# Antibody mutations at a helical site on a HIRAN domain

The site on this HIRAN domain-containing protein from Chromatiaceae poses a mixed chemical problem. A helical stretch rich in proline, alanine and leucine offers few hydrogen-bonding partners beyond its backbone, while histidines, arginines and a glutamate lie around it. An antibody Fv has to cover the nonpolar surface while accommodating these polar neighbours.

Target sequence: MSHPQRPAASVHEPCLDEAIIGRHLVIQRSRLAGFRHHEAPALLPALRAGSHLTLTAERDNPHDDDAVAIHWQGHMLGYLPRGENLVVARLLARQRRLSARIRRLVPDAEHNQRLQIEVLMH

Starting Fv: VH: QVQLQQSGAELVRPGTSVKVSCKASGYSITDAVMQWIKQRPGQGLEWIGVIYAGNDYIDYNANFKGKATLTADKSSSIVYMQLSSLTSDDSAVYFCARFDFREISAIDYWGQGTTLTVSS VL: DVVMTQTPLSLPVSLGDQASISCSSSQSFVYSNGNISIHWYLQKPGQSPKLLIYKLSNRFSGVPDRFSGSGSGTYFTLKISRVEAEDLGVYFCSQQKEYPFTFGGGTKLEIK

Structure prediction before any mutation:
Amino acid sequence: MSHPQRPAASVHEPCLDEAIIGRHLVIQRSRLAGFRHHEAPALLPALRAGSHLTLTAERDNPHDDDAVAIHWQGHMLGYLPRGENLVVARLLARQRRLSARIRRLVPDAEHNQRLQIEVLMH
Amino acid sequence: QVQLQQSGAELVRPGTSVKVSCKASGYSITDAVMQWIKQRPGQGLEWIGVIYAGNDYIDYNANFKGKATLTADKSSSIVYMQLSSLTSDDSAVYFCARFDFREISAIDYWGQGTTLTVSS
Amino acid sequence: DVVMTQTPLSLPVSLGDQASISCSSSQSFVYSNGNISIHWYLQKPGQSPKLLIYKLSNRFSGVPDRFSGSGSGTYFTLKISRVEAEDLGVYFCSQQKEYPFTFGGGTKLEIK
């Protein structure tokens, strides 16, 4: 079995897995808490994988000082889970530019499992 | 201006099918979600189902699964509802209605309605 | 499904009267951001419904300020401060927080 000397086709083009195009890094994947308590159920038809989401720290939240709210086009969808919000809350407090997007949508799942998101750092 | 223009009234026999059209103008049908709603004479409003052409999303009220079929033609901006195996209980006015998820988060505009009469 | 119950079924008025229409829900509407997906529609004879009030208390474009909406929890009210002839018809409340969207049974506003 001869060795496969395949020339790495090192085309001097940007890498095609440019999930970093726009200078971002996926730092976290989470499901949402509180999905059923907001506008999100009525918006489900308009949500899809890749939908852009925004993050807002809610330091005055009476239930969690590290609460991070998730919005789609200004509409509240829910929160990062309490056990998974600290890093993002601290990065937001340092004014790091973060965003999120829908990674997976399972319309038939229970509310807390319908949406998986990923958090992006720019 | 947002307008939803529905096809005209239908008089049909039991056991047949009918297809109602709803042509949207004044917005892109990928910017809002279309609802279908039934109103029997002197009665309330009953939600039939939803179609969103932007994501090819369709869902139905359980009472209308197997009765109603929703489709869309993005190029012509027309949404269709087909009703099958018609009975006298299907006689009603049927509305298409736009749900605006961007600002209002409510049904904001309705078609003029299509009257369906199922008569033996 | 969220059941919406309207009262009264018929509301006879004289022009210039104040009118009040009530709507209750089988599920409590409590929000973190102050939005309540309860809406009000008017259907005049021979016409399709028209949006009056969205998200509890916001008047839709072109709706006169004599229309106001309020409420919380499971109880919601539409008020018309001075009824005019153009206000006659059937009023519906609706919840549009979740599918299936549901409507109240309607209140006919009519001249006594």

All structures and binding outcomes described here are computational predictions, not measurements. Numbering is sequential along each chain. Antibody residues are labelled heavy or light, and all others belong to the target.

In the starting model, heavy Val33, heavy Tyr52, heavy Tyr57 and light Tyr99 surround target Pro45, while heavy Phe101 rests against target Ala46 and Trp72. Each variant is built from and compared with the reference, the best design so far, which is initially the starting Fv.

## Heavy Y57M/S105L

This variant comes out far behind in the prediction. In the reference, heavy Tyr57 in CDR-H2 lies against target Pro45, and heavy Ser105 in CDR-H3 grazes Glu39 and His75. The variant cannot be placed reliably. Losing a ring beside proline or putting leucine near polar groups could each be responsible.

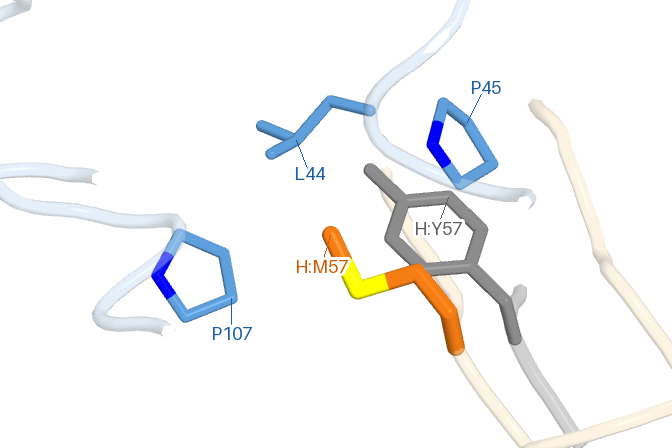
Heavy Y57M is shown with the old side chain in gray, the new one in orange, and target Leu44, Pro45 and Pro107 in blue. Only one of the repeated predictions is pictured each time, with dashes for its possible hydrogen bonds; only those that persist from model to model count as bonds in the text.

## Heavy N55E and light F101Y

The pair is predicted to be strongly deleterious. Heavy Asn55 in CDR-H2 hydrogen-bonds to target Arg48 and the backbone of Pro45, Ala46 and Leu47, while light Phe101 in CDR-L3 contacts Ala42. No dependable pose emerges after mutation. Glutamate might seem suited to a nearby arginine, but it cannot donate hydrogen bonds to backbone carbonyls, which may contribute to the loss.

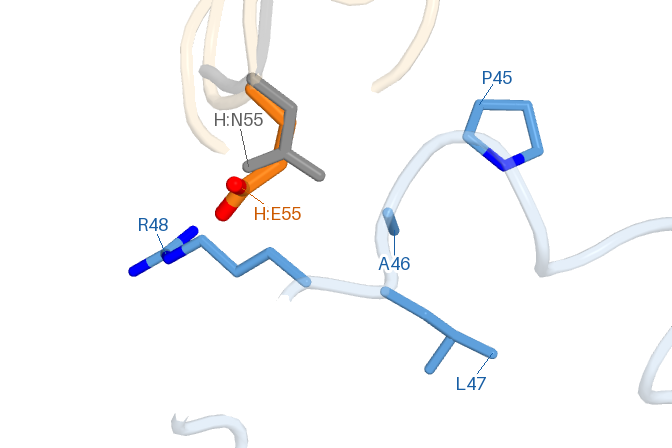
Heavy N55E is overlaid on the reference pose beside target Pro45, Ala46, Leu47 and Arg48.

## Heavy Y57S/F101S and light K97R

The prediction puts this variant far behind, with no trustworthy binding geometry. The serines remove the rings that cover target Pro45, Ala46 and Trp72, a plausible cause. However, light Lys97 in CDR-L3 normally hydrogen-bonds to the backbone of Arg36 and Ala42, and the bulkier arginine may also interfere.

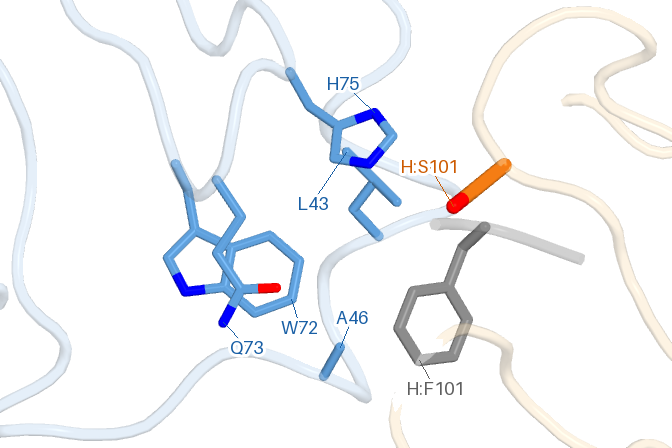
Heavy F101S is shown with target Leu43, Ala46, Trp72, Gln73 and His75.

## Heavy F101H and light Y99I

A strongly deleterious effect is predicted, and the complex becomes uncertain. Histidine keeps a ring at heavy position 101 in CDR-H3, but is a more polar partner for target Ala46 and Trp72. Isoleucine lacks the flat face that light Tyr99 in CDR-L3 offers Ala42 and Pro45. Either change could spoil the packing.

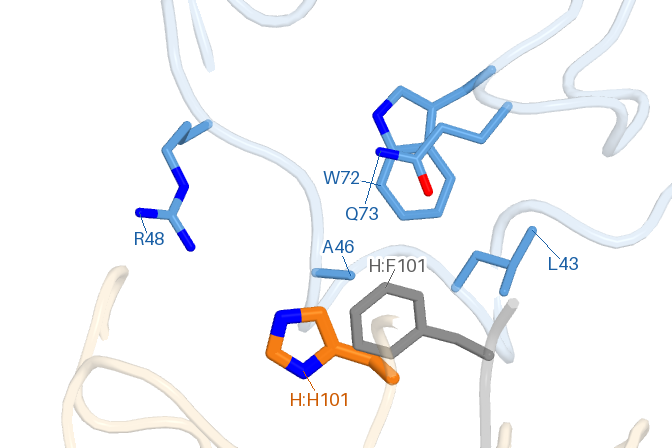
Heavy F101H appears among target Leu43, Ala46, Arg48, Trp72 and Gln73.

## Heavy Y52I and light N33V

This combination falls far behind in the prediction and yields no reliable pose. Heavy Tyr52 in CDR-H2 covers target Pro45 and Ala46, whereas light Asn33 in CDR-L1 only brushes Met76. Loss of the ring seems the likelier cause, although the mutations are not tested separately.

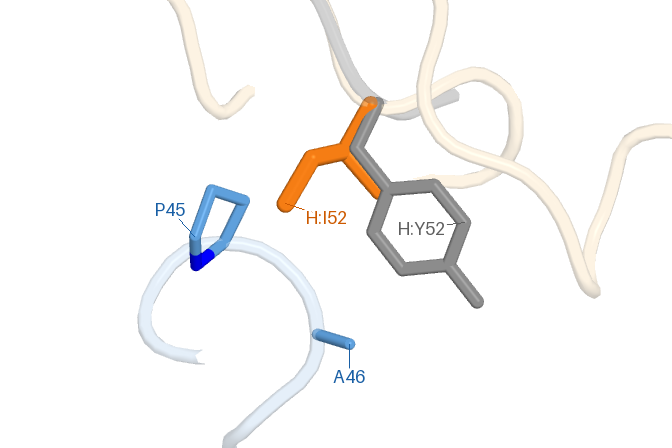
Heavy Y52I is superimposed on the reference pose next to target Pro45 and Ala46.

## Heavy Y57A and light S32N

These mutations are predicted to be highly deleterious, leaving the antibody's placement unresolved. Alanine removes the heavy Tyr57 ring from target Pro45, and asparagine replaces light Ser32, a CDR-L1 hydrogen-bond partner of His38. Methionine, serine and alanine at heavy position 57 all accompany large losses, suggesting that the ring matters, though each comes with other mutations.

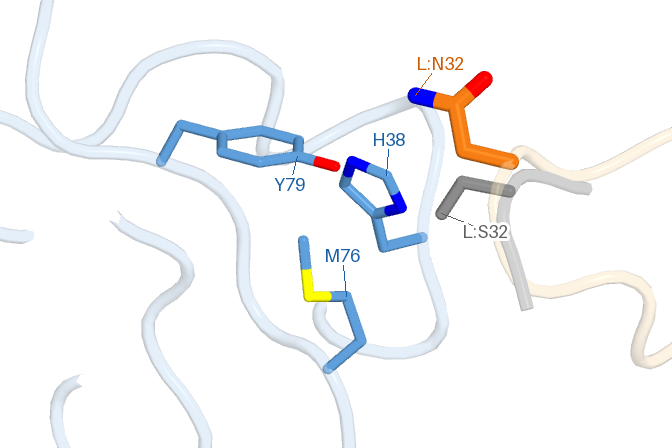
Light S32N is shown near target His38, Met76 and Tyr79.

## Light K55R/Y99H

The variant comes out far behind in the prediction, without a credible pose. Light Lys55 in CDR-L2 only skims target Glu39, and arginine preserves its charge. Suspicion therefore falls more on light Tyr99, whose nonpolar partners Ala42 and Pro45 may be poorly served by a smaller, more polar ring.

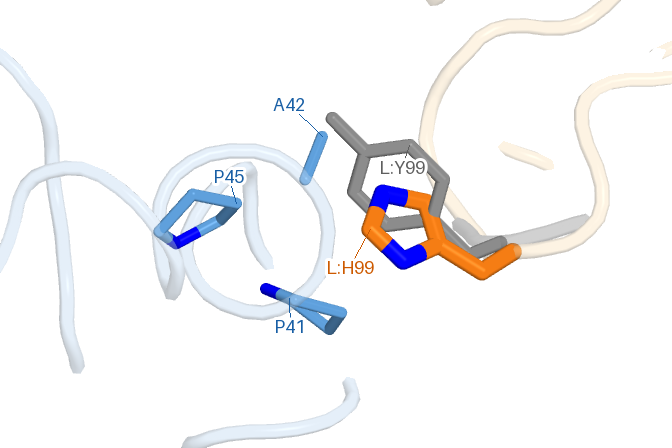
Light Y99H is overlaid on the reference pose with target Pro41, Ala42 and Pro45.

## Heavy V33G/F99W/D100N

This set is predicted to be deleterious. In CDR-H3, heavy Trp99 packs against target Ala42 and Leu43, which phenylalanine hardly reaches, while heavy position 100 makes no lasting contact in either form. Heavy Phe101 gains contact with Leu43, and light Lys55 forms a salt bridge with Glu39.

Against these gains, heavy Gly33 in CDR-H1 gives up Pro45, heavy Asn55 loses its bond to the Leu47 backbone, and light Tyr99 leaves Ala42. The added contacts apparently do not offset a looser fit around the proline. The starting Fv remains the reference.

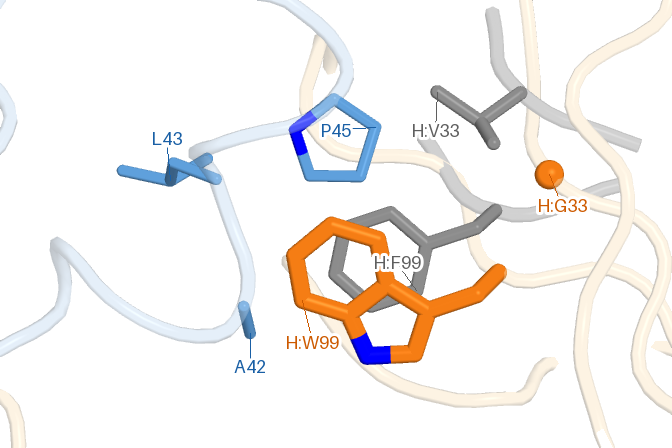
Heavy V33G/F99W is shown with target Ala42, Leu43 and Pro45.

## Heavy V33I/N55T and light S32Y

This variant comes out ahead in the prediction and becomes the reference. Heavy Ile33 keeps the contact with target Pro45 using a larger side chain. Heavy Thr55 retains only the Pro45 backbone bond from the asparagine's hydrogen-bond network, but packs against Ala46 and Arg48. At light position 32, tyrosine bonds to Glu58 in place of serine's bond to His38.

New hydrogen bonds also join the heavy Gly54 backbone to Arg48, heavy Ser105 to Glu39, and light Tyr99 to the Ala42 backbone. The gain may reflect this wider adjustment and cannot be assigned to one mutation.

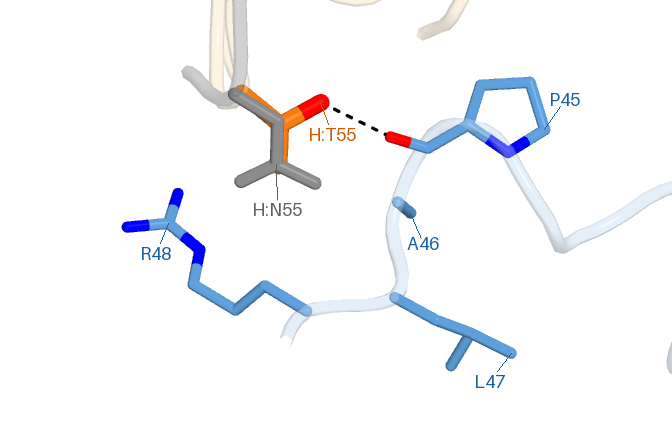
Heavy N55T appears beside target Pro45, Ala46, Leu47 and Arg48.

## Light N33H/F101L

The predicted effect is neutral, so neither mutation is kept. Light His33 settles against target Glu58, where asparagine merely brushes Met76, but light Leu101 loses phenylalanine's contact with Ala42. Elsewhere, heavy Ser105 bonds to His75 and light Tyr32 reaches Pro62. The gains and the loss may cancel, or may all matter little.

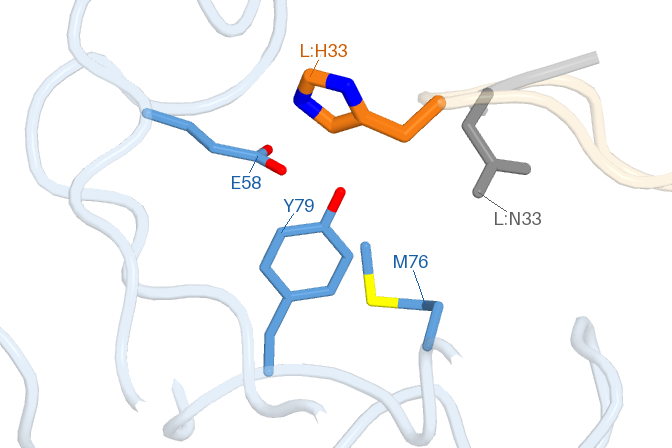
Light N33H is shown with target Glu58, Met76 and Tyr79.

## Heavy D100N and light S37P

Together these are predicted to be beneficial, and both are carried forward. Neither position holds a steady target contact before or after mutation. Heavy Arg102 gains a hydrogen bond to target Gln73, while light Glu98 loses its packing against Pro41. The contacts do not clearly explain the result, although removing a charge or stiffening the backbone could reshape the loops. Heavy D100N also occurs in an earlier losing variant, so its own contribution is unresolved.

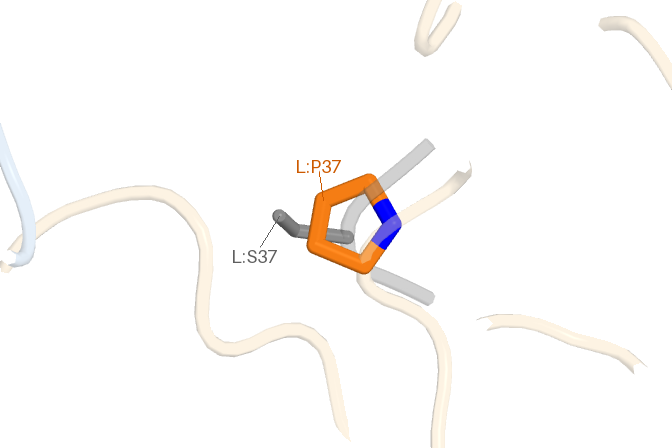
Light S37P is shown with no target residue close enough to draw.

## Heavy F101P and light Y32E

This variant drops far behind in the prediction. Heavy Pro101 keeps the backbone hydrogen bond to target His75 but loses the ring's packing against Leu43, Ala46 and Trp72. Light Tyr32, which in this reference lies against Glu58 and Met76, becomes a glutamate that only grazes His38 and Tyr79.

Heavy Thr55 also loses contact with Ala46, and light Tyr31 with His37. A new backbone bond from heavy Arg102 to His75 appears insufficient to replace so much packing.

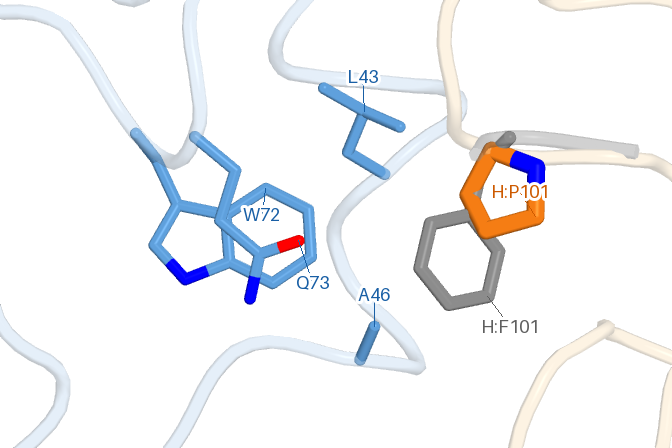
Heavy F101P appears with target Leu43, Ala46, Trp72 and Gln73.

## Light F29L/V30L

The prediction places this pair ahead, making it the new reference. Neither CDR-L1 leucine steadily touches the target, and of the old residues only light Val30 brushes His37. Nearby, however, light Tyr32 leaves Glu58 and forms a backbone-to-backbone hydrogen bond with His37. A repositioned loop may explain the gain, which comes despite light Tyr99 losing its hydrogen bond to Ala42 and light Phe101 losing its packing there.

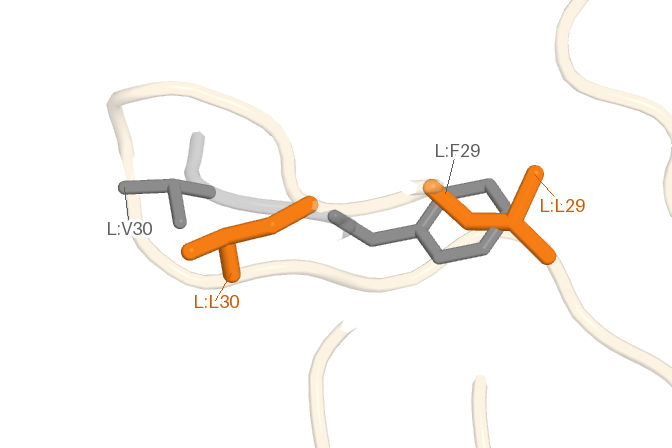
Light F29L/V30L is shown with no target residue within drawing range.

## Heavy Y52F/F101Y

These exchanges are predicted to be neutral, and the reference stands. Heavy Phe52 still covers target Pro45 and Ala46. Heavy Tyr101 preserves the packing against Leu43, Ala46 and Trp72 and the backbone bond to His75, although heavy Arg102 loses its bond to Gln73. At both positions, the ring appears to matter more than the presence of a hydroxyl.

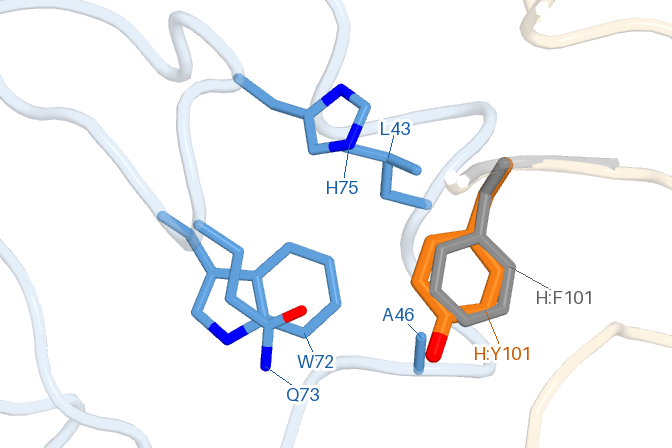
Heavy F101Y is shown among target Leu43, Ala46, Trp72, Gln73 and His75.

## Heavy R102V and light Y32F

The variant comes out about level in the prediction and is not adopted. Heavy Val102 gives up arginine's hydrogen bond to target Gln73. Light Phe32, like tyrosine, lies against His37 and His38 and keeps the backbone bond to His37. Both the Gln73 bond and this tyrosine hydroxyl therefore seem dispensable.

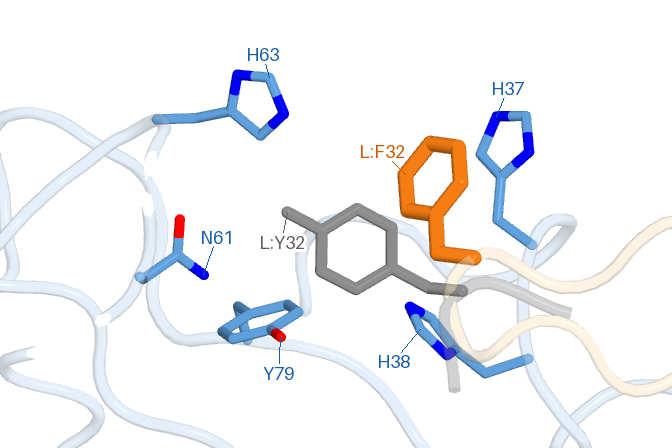
Light Y32F appears with target His37, His38, Asn61, His63 and Tyr79.

## Heavy I33V/F101I

A large deleterious effect is predicted. Heavy Val33, the starting residue, still contacts target Pro45. Heavy Ile101 retains Leu43 and the His75 backbone bond but no longer reaches Ala46 or Trp72. Heavy Val50 also loses Pro45, and heavy Arg102 loses Gln73. Hydrophobicity alone seems insufficient at heavy position 101, though the return to valine may share the cost.

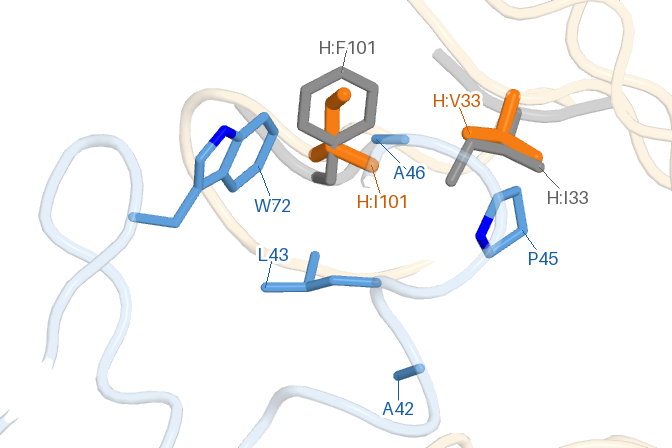
Heavy I33V/F101I is shown with target Ala42, Leu43, Pro45, Ala46 and Trp72.

## Light Y31E/E98Q

This pair lands far behind in the prediction, with no reliable complex. In the reference, light Tyr31 in CDR-L1 spans target His37, His38 and Glu39, while light Glu98 in CDR-L3 scarcely meets Pro41. Replacing the ring with a negative charge near Glu39 is the more plausible cause.

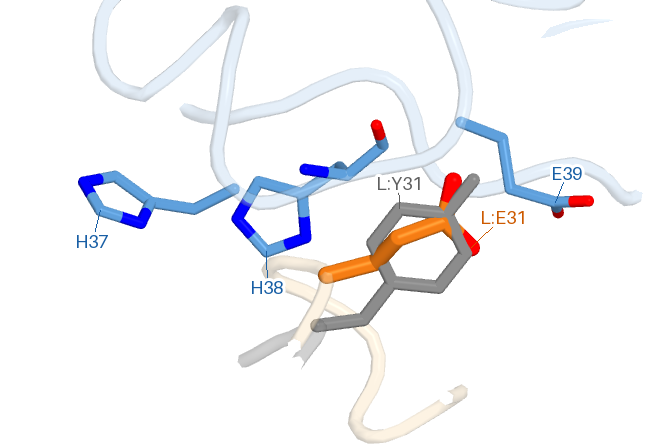
Light Y31E is overlaid on the reference pose beside target His37, His38 and Glu39.

## The final design and the target's preferences

The best design carries heavy V33I/N55T/D100N and light F29L/V30L/S32Y/S37P. It comes out far ahead of the starting Fv in the prediction, with a confidently modelled interface.

Final Fv: VH: QVQLQQSGAELVRPGTSVKVSCKASGYSITDAIMQWIKQRPGQGLEWIGVIYAGTDYIDYNANFKGKATLTADKSSSIVYMQLSSLTSDDSAVYFCARFNFREISAIDYWGQGTTLTVSS VL: DVVMTQTPLSLPVSLGDQASISCSSSQSLLYYNGNIPIHWYLQKPGQSPKLLIYKLSNRFSGVPDRFSGSGSGTYFTLKISRVEAEDLGVYFCSQQKEYPFTFGGGTKLEIK

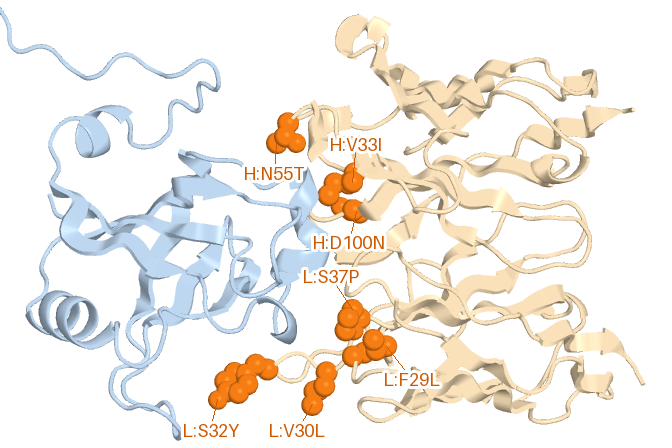
The final complex shows the target in pale blue and the antibody in pale orange, with side chains that differ from the start as orange spheres.

Because mutations are always tested in combination, the preferences at single positions are inferences. The predictions favor a nonpolar enclosure for target Pro45, formed by aliphatic heavy Ile33 and Val50 and the rings of heavy Tyr52, heavy Tyr57 and light Tyr99. They also favor phenylalanine or tyrosine at heavy position 101, spanning Leu43, Ala46 and Trp72, and aromatic residues at light positions 31 and 32 against His37 and His38. Phenylalanine appears as suitable as tyrosine at heavy position 52 and light position 32.

Around this core, the favored design bonds to the target backbone through heavy Thr55, light Tyr32 and light Lys97, while the small heavy Gly54 and Ser105 engage Arg48 and Glu39. Loop residues outside the interface are also worth varying, since they may position these groups. The predictions argue against replacing the core rings with small, aliphatic or histidine side chains, reducing heavy position 33 to glycine, and placing glutamate at heavy position 55 or light positions 31 and 32.